Student: The target is the carboxypeptidase regulatory-like domain-containing protein from Caulifigura coniformis, possibly a single domain of it: MCELMRNLATKLVAMGMASFLLASGCSGAADEAPAVLVPATGVVKLKGQPLSGVSVSFIPDYDTKGTGGFAATDSEGKFAVKHQSGKDGIEPGRYRIVLSRMMKSDGSPIPSGESAMDHGGVETIPLKYTSPTTTPLQPNCTDKSEPMILELQGK

The starting binder is a 126-residue nanobody: EVQLVESGGGLVQPGGSLRLSCAASGRTLSTFNMAWFRQAPGQEREFVAGIFWRDGYTLYADSVRGRFTNSRDNSKNTLYLQMNSLRAEDTAVYYCAAAHYYVYAFVPYEELIDYWGQGTLVTVSS

Predicted structure:
């Protein structure tokens, strides 16, 4: 039964429609419709400059279904959020965007696959964007959403 | 170097309540994003609830929203999961989990978890 539910999650991008599996009580699993995912893409800029290597988290607001998604920005500062299922996109609804970009104290990047703690990493994103309770970045994601331009303010 | 020990599991009737605790040793929990995961027999481990290290912002799986409350007490180095209105489908082994604070996509993604507890069994049965 659990592999079937995981397989349904894997197929969500291909189907694009909700399906209900009404299981008897002996299977025990919650009957969940497949998620309809919408795009969550964009670019992160600070002082007009695209930022690469930014961790981008889409945290659901209270009423938004699901658990959101995660991305990292590429060399052009672009991101495309992945759902926890591994598919592109997130559930529709309102989100809080939390950012982080850990760098060495000299401003150089932390080597891929290595811990920021091992390199004395410092947060380079303005602190208001680094917490779900302070971030002003609160988009409403829909099937008609355009790529976002996340122009960060502050130092 | 962080050890997480869950407690508070047990047998409860549908509609009942339990409170799970996760005691940490080795490091202070206030520098970790914390979560609860669960695994029912024959199923993959799934996210239940998370709490953000800095400000205690909480995130819940849809199946538990409104019934479960995730909280922490930094002075006791302990994470709590208050589970109300329990259902048969909540039967599972519940795991406490911790990720370093610089991993902001920690909560729904078990592959980003740095430390796991051993689990505590919750059985909801009439």
């Amino acid at each position: 039964m659990c592999e079937l539910m995981r397989n349904l999650a894997t197929k969500l991008v291909a189907m694009g429609m909700a399906s209900f599996l009404l299981a008897s009580g002996c299977s025990g699993a919650a009957d969940e419709a497949p998620a309809v995912l919408v795009p969550a893409t964009g670019v992160v800029k600070l002082k007009g400059q695209p930022l690469s290597g930014v961790s981008v988290s889409f945290i659901p607001d209270y009423d938004t279904k699901g658990t959101g998604g995660f991305a990292a920005t590429d060399s052009e500062g672009k991101f495309a959020v992945k759902h926890q299922s591994g598919k592109d996109g997130i559930e529709p609804g309102r989100y809080r965007i939390v950012l982080s970009r850990m760098m060495k104290s000299d401003g150089s990047p932390i080597p891929s696959g290595e811990s920021a703690m091992d390199h004395g990493g410092v947060e380079t994103i303005p602190l208001k964007y680094t917490s779900p309770t302070t971030t002003p970045l609160q988009p409403n994601c829909t099937d008609k959403s355009e790529p976002m331009i996340l122009e960060l303010q502050g130092k | 170097e962080v050890q997480l020990v869950e407690s508070g599991g047990g047998l409860v009737q549908p509609g009942g309540s339990l409170r799970l605790s996760c005691a940490a040793s080795g490091r202070t929990l206030s520098t970790f994003n914390m979560a609860w995961f669960r695994q029912a027999p024959g199923q993959e481990r799934e996210f239940v609830a998370g709490i953000f290290w800095r400000d205690g912002y909480t995130l819940y799986a849809d199946s538990v929203r409104g019934r479960f409350t995730n909280s922490r007490d930094n002075s006791k180095n302990t994470l709590y999961l208050q589970m109300n209105s329990l259902r048969a489908e909540d039967t599972a082994v519940y795991y406490c989990a911790a990720a370093h604070y610089y991993v902001y996509a920690f909560v729904p993604y078990e592959e980003l978890i740095d430390y796991w507890g051993q689990g505590t069994l919750v059985t909801v049965s009439s």

Numbering each chain sequentially, not by an antibody scheme, where do they meet?

Tutor: On a surface of strands and loops. In the binder's CDR2, Asp55 hydrogen-bonds to target Ser131 and Thr133, while Tyr57 lies against target Ile59, Arg96, Pro132 and Thr133. CDR3 stretches from target Met117 across Val98 to Phe70 and Gln84, and the framework meets the loop around target Thr67. All structures and binding outcomes here are computed predictions, not measurements.

Student: Is the Y104I mutant worth synthesizing if my goal is tighter binding?

Tutor: Probably not; predicted binding looks unchanged. Binder Tyr104 rests on target Val98 and Ser100, and its backbone hydrogen-bonds to target Ser57. Isoleucine only grazes that serine, and the pose shifts. The contacts don't explain why these losses cost so little. The starting design remains the current lead.

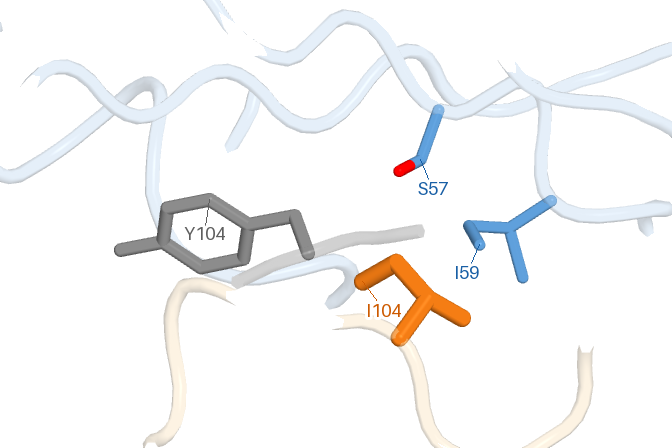
Y104I near target Ser57 and Ile59, with the old side chain gray, the new one orange and target residues blue. Throughout, dashed lines are the polar contacts of just the one model drawn; the description keeps to bonds found in a majority of the models.

Student: Could you say whether Y102F with Y104I is favourable for binding?

Tutor: Neutral in the prediction, so neither edit is kept. Binder Phe102 gives up tyrosine's contacts with target Met102, Ser115 and Met117 for a backbone hydrogen bond to target Ser57, while Ile104 has no steady partner. As the binder shifts, its Phe32, His100 and Asp114 take over those abandoned target residues, which may compensate.

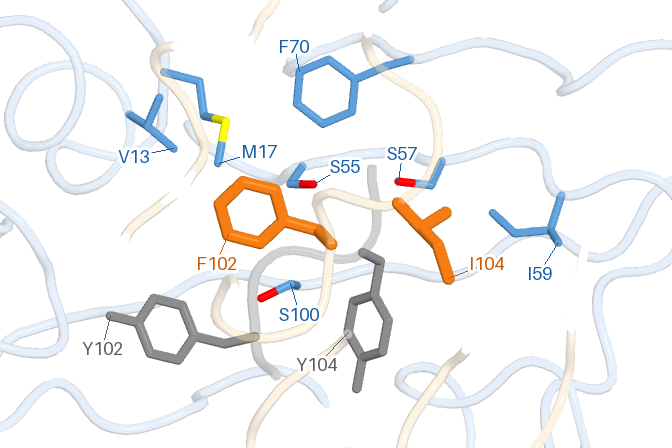
Y102F and Y104I, with target Ser55, Ser57, Ile59, Phe70 and Ser100.

Student: Predict the consequence of H100R with Y101N for target engagement.

Tutor: Probably stronger engagement. Binder position 100 moves from target Met117 to Ser115, and Asn101 hydrogen-bonds to the backbone of target Glu114, where tyrosine has no steady contact. In the shifted pose, binder Arg27 forms a salt bridge with target Asp118 and binder Thr31 meets target Met117. Polar side chains plausibly suit this acidic stretch, though neither edit can be credited alone. This mutant becomes the current lead.

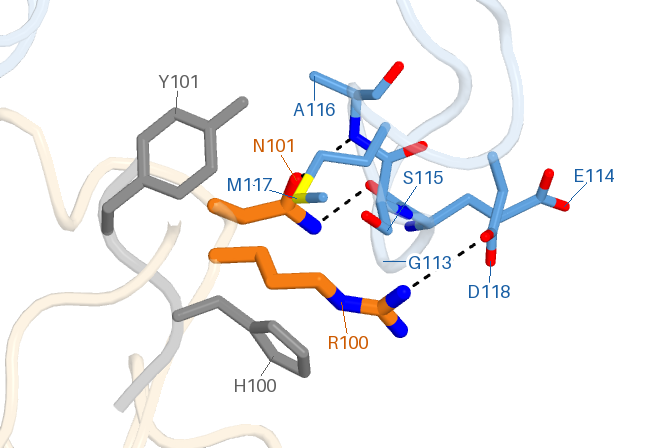
H100R and Y101N beside target Glu114, Ser115, Met117 and Asp118.

Student: True or false: Y102F alone makes the current lead a weaker binder.

Tutor: True, it is predicted to weaken. Binder Tyr102 now sits against target Ser55, which phenylalanine hardly reaches. Binder Arg100 also leaves target Ser115, and binder Tyr109 loses its hydrogen bond to the backbone of target Gln84. Removing the hydroxyl seems to reposition the loop, and the edit is set aside.

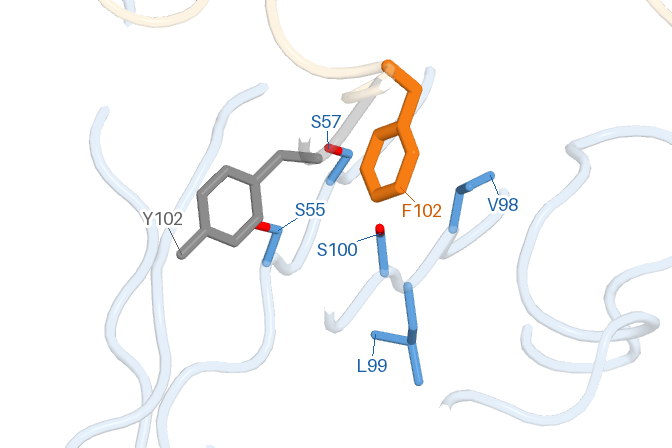
Y102F near target Ser55, Ser57, Val98 and Ser100.

Student: Would Y102F with V107P likely compromise the binder's hold?

Tutor: Unlikely; the hold is expected to tighten. Binder Pro107 settles on target Thr67, whereas valine has no lasting contact. Binder Phe102 moves to target Ser115, and binder Ala105 gains target Phe70. Since Y102F alone fares worse, V107P makes the difference in this background, perhaps because proline's ring restricts the loop to a useful shape. Both edits join the current lead.

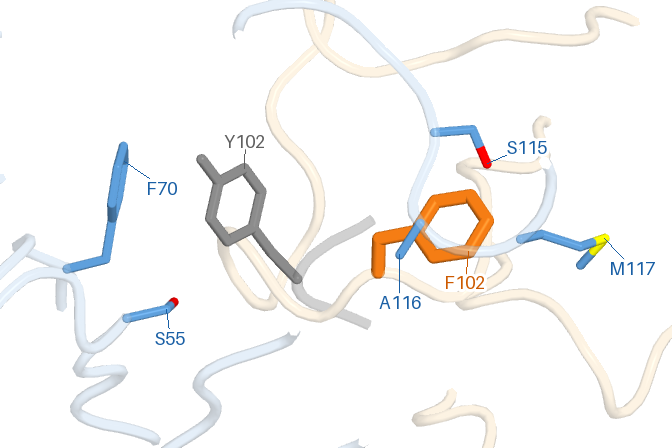
Y102F with target Ser55, Phe70, Ser115 and Met117.

Student: Is the R54P and F106K mutant worth making for tighter binding?

Tutor: No, it is predicted to bind worse. Binder Arg54 brushes target Leu127, Thr130 and Ser131, and proline loses even that. Binder Phe106 covers target Ile59, while lysine merely skims target Gln84. Despite new contacts elsewhere, binder Ala105 and Pro107 lose their partners. A charged side chain is probably a poor match for isoleucine, but either edit could be responsible.

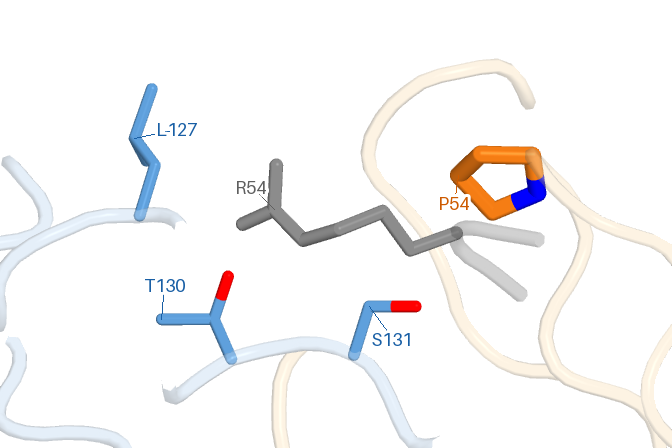
R54P beside target Leu127, Thr130 and Ser131.

Student: Is R100K with F106L a favourable change?

Tutor: No, the prediction is strongly unfavourable. Binder Lys100 keeps only a trace of arginine's contact with target Ser115, Leu106 loses phenylalanine's packing against target Ile59, and Pro107 comes off target Thr67. Both edits conserve the general chemistry, so reach and shape may matter at one or both positions.

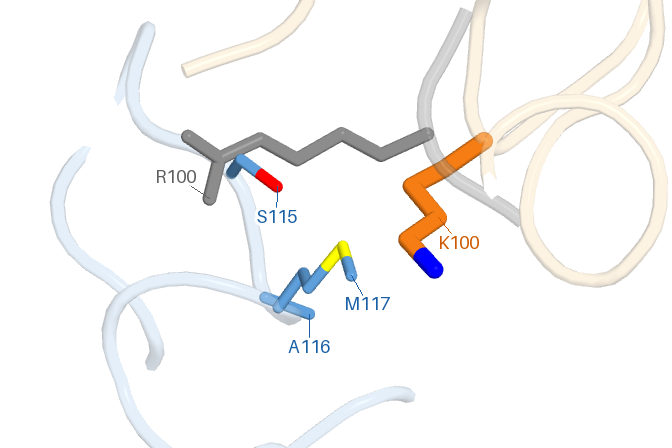
R100K near target Ser115, Ala116 and Met117.

Student: What should P108A do to target engagement?

Tutor: Weaker engagement is predicted. Neither proline nor alanine at binder position 108 steadily touches the target here. Yet the pose shifts, separating binder Leu59 from target Thr67 and binder Ala105 from target Phe70, and new contacts elsewhere apparently don't compensate. The proline may help indirectly by shaping CDR3.

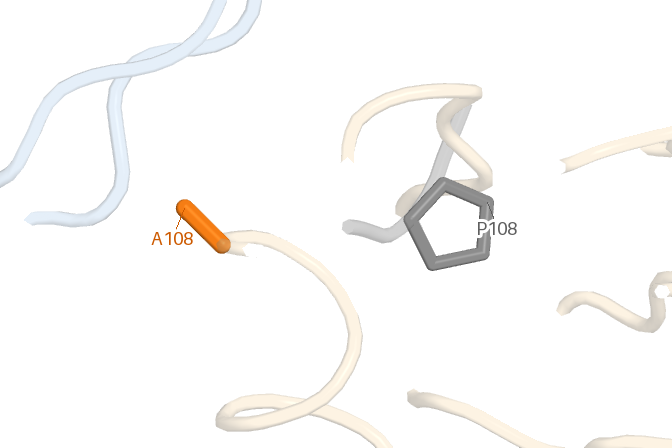
P108A, with no target residue close enough to be drawn.

Student: True or false: L59F with Y109F weakens binding.

Tutor: True, modelled binding weakens. Binder Leu59 lies against target Pro60 and Thr67, whereas phenylalanine meets target Ile59. Binder Phe109 retains target Phe70 but loses Gln84. The whole pose is different, so the loss is hard to assign to the added bulk or the missing hydroxyl.

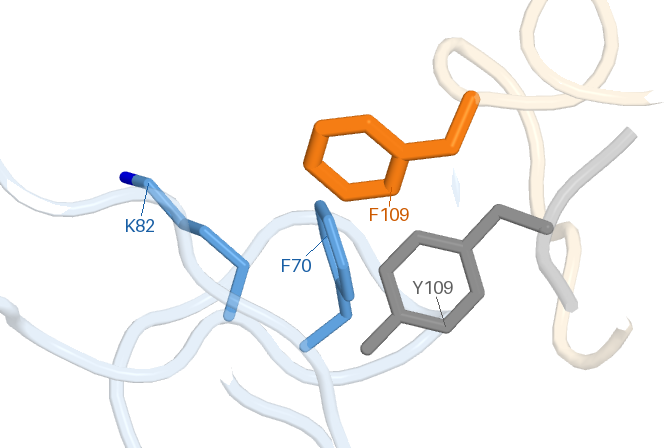
Y109F near target Phe70 and Lys82.

Student: Would Y57N with F102W compromise the hold?

Tutor: Yes, the predicted hold suffers severely. In the current lead, binder Tyr57 spans target Ile59, Arg96 and Pro132 and hydrogen-bonds to the backbone of target Pro60, while binder Phe102 touches target Ser115. The mutant cannot be placed reliably, so its contacts are unknown. Asparagine may be too small, or tryptophan too bulky.

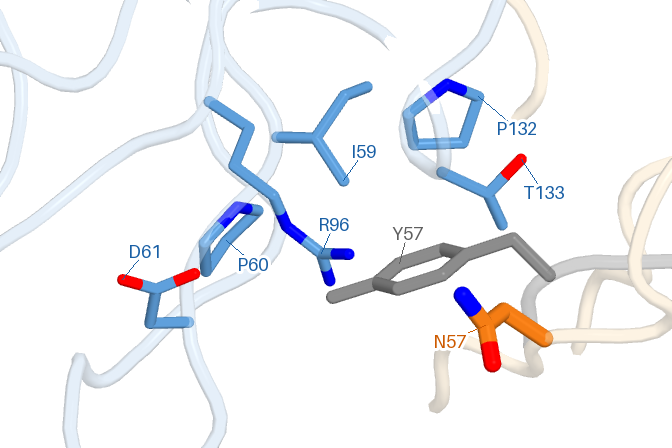
Y57N with target Ile59, Pro60, Arg96 and Pro132.

Student: Is D55K with V103T worth synthesizing?

Tutor: No, it is expected to bind far worse. Binder Asp55 hydrogen-bonds to target Ser131 and Thr133, and binder Val103 rests on target Ser100. Again, no trustworthy pose emerges for the mutant. Lysine cannot accept hydrogen bonds as a carboxylate does, which is a plausible cause, although V103T may contribute.

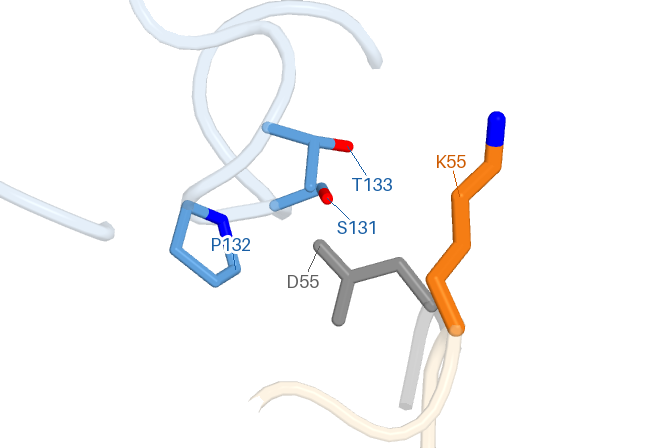
D55K beside target Ser131, Pro132 and Thr133.

Student: Could you say whether V103P is favourable?

Tutor: Yes, it is predicted to be favourable. Binder Pro103 gives up valine's packing against target Ser100 and only brushes target Ser55 and Glu114. However, the pose shifts, and binder Tyr109 gains a hydrogen bond to the backbone of target Lys82. The benefit probably comes from loop shape more than direct contact. V103P is carried into the current lead.

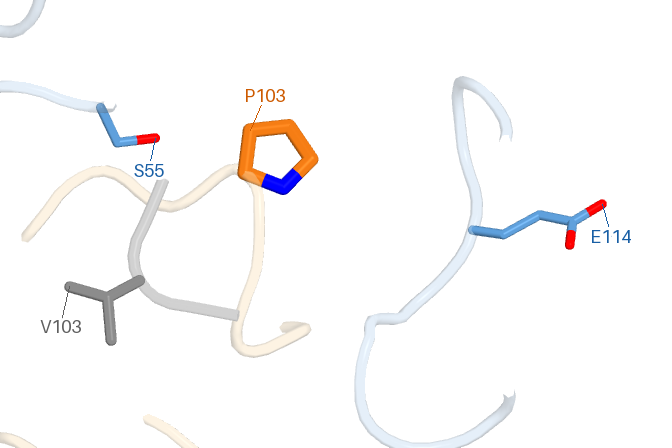
V103P near target Ser55 and Glu114.

Student: Predict the consequence of Y57M for engagement.

Tutor: Much weaker engagement is expected. Binder Met57 still reaches target Arg96 and Pro132 but loses tyrosine's contact with target Ile59, and binder Asp55 no longer packs against target Thr133. A broad, rigid ring seems to bridge this patch in a way that a flexible chain cannot.

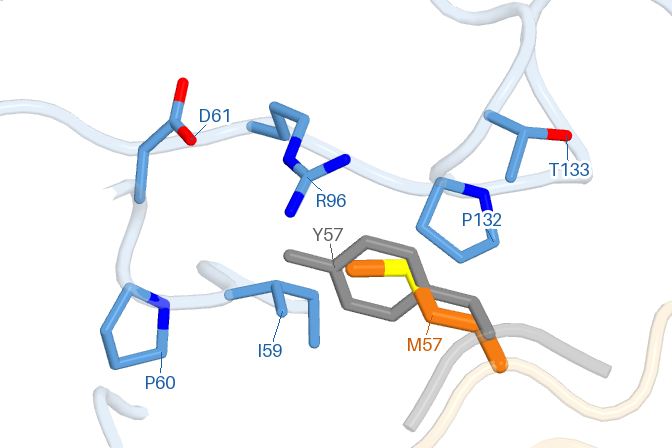
Y57M with target Ile59, Arg96, Pro132 and Thr133.

Student: True or false: A105Y makes a weaker binder.

Tutor: True, and far weaker in the prediction. Both side chains touch target Phe70, but with tyrosine the binder shifts. Its Phe52 slips from target Val98 to Ile59, its Arg54 loses a hydrogen bond to target Thr130, and its Arg100 replaces Arg27 at target Asp118. There may be room for only a small residue here.

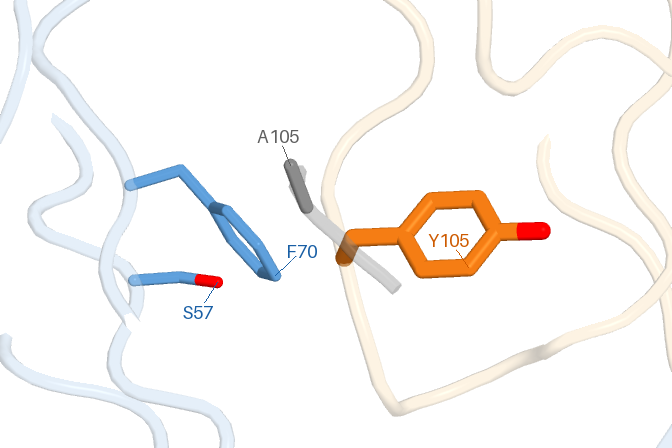
A105Y beside target Ser57 and Phe70.

Student: Would R54N likely compromise the hold?

Tutor: Yes, the computed hold is greatly weakened. In the current lead, binder Arg54 both hydrogen-bonds to target Thr130 and lies against it. The shorter asparagine bonds to that residue's backbone without the packing, and the pose shifts. Arginine's reach may matter, though this modest contact change hardly explains so large a drop.

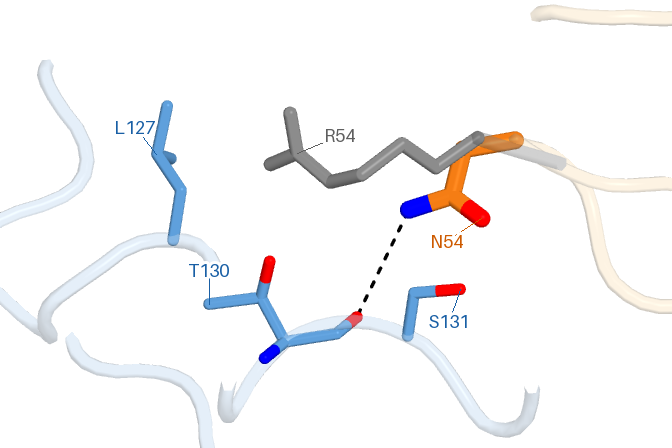
R54N near target Leu127, Thr130 and Ser131.

Student: Is F102T with Y109F worth making for tighter binding?

Tutor: No, predicted binding is worse. Binder Phe102 now spreads over target Ser55, Ser100, Arg101 and Met102, while threonine holds none of them. Binder Phe109 remains against target Phe70 and Gln84, but loses the hydrogen bond to target Lys82. Either the missing ring or the missing hydroxyl could be responsible.

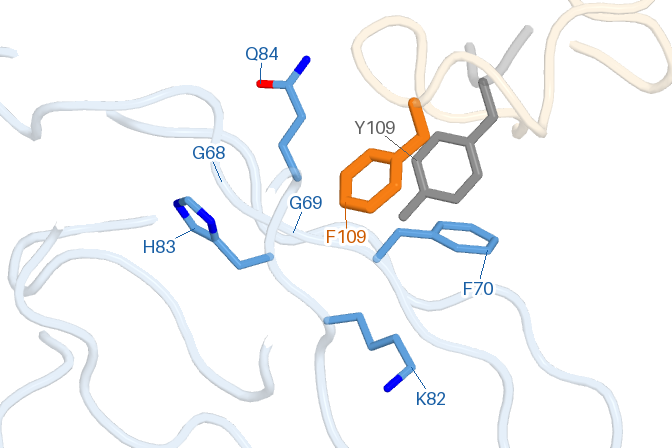
Y109F with target Gly69, Phe70, Lys82, His83 and Gln84.

Student: Is N101R with F102L a favourable change?

Tutor: No, it is modelled as unfavourable. Binder position 101 makes only glancing contacts before and after, while Leu102 leaves phenylalanine's patch and just grazes target Phe70. Binder Arg100 gains a salt bridge with target Asp118, but hydrogen bonds to target Thr130 and Ser57 disappear. This fits a need for a ring at binder position 102 without isolating it.

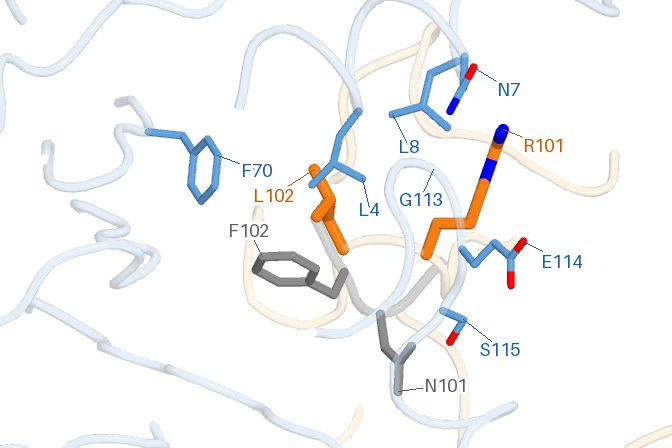
N101R and F102L, with target Phe70, Gly113, Glu114 and Ser115.

Student: Which design comes out best overall?

Tutor: The one carrying H100R, Y101N, Y102F, V103P and V107P, all in CDR3. It is predicted to bind far better than the start, with a confidently modelled interface. Its sequence is: EVQLVESGGGLVQPGGSLRLSCAASGRTLSTFNMAWFRQAPGQEREFVAGIFWRDGYTLYADSVRGRFTNSRDNSKNTLYLQMNSLRAEDTAVYYCAAARNFPYAFPPYEELIDYWGQGTLVTVSS

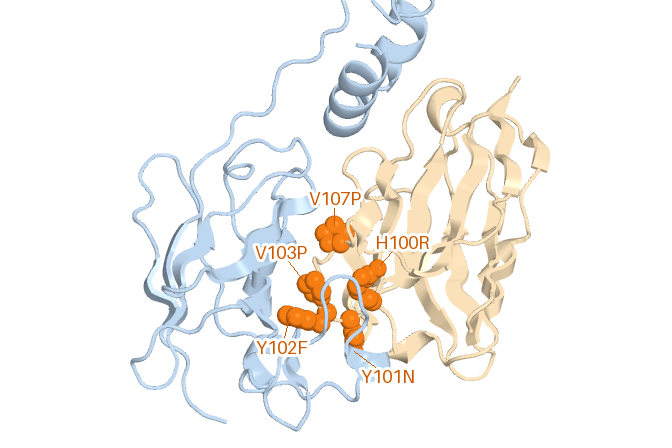
The final complex, with the target pale blue, the binder pale orange and side chains that differ from the start as orange spheres.

Student: What does this target want from a binder?

Tutor: In CDR2, the predictions favour a long Arg54 against target Thr130, a hydrogen-bond acceptor like Asp55 at target Ser131 and Thr133, and an aromatic Tyr57 across target Ile59, Arg96 and Pro132.

In CDR3, they favour a small Ala105 against target Phe70 and prolines at 103, 107 and 108, probably for loop shape. Paired edits give less certain support to binder Arg100 and Asn101 near target Ser115, and to binder Phe106 and Tyr109 against target Ile59 and Phe70, respectively. Binder Phe102 appears to suit the loop with Pro107 present, while position 104 tolerates isoleucine, at least in the starting design.

The predictions argue against shortening binder Arg54, removing the ring of Tyr57 or putting a bulky residue at 105. Even conservative swaps, or edits to residues that touch nothing, can move the binder and cost contacts elsewhere.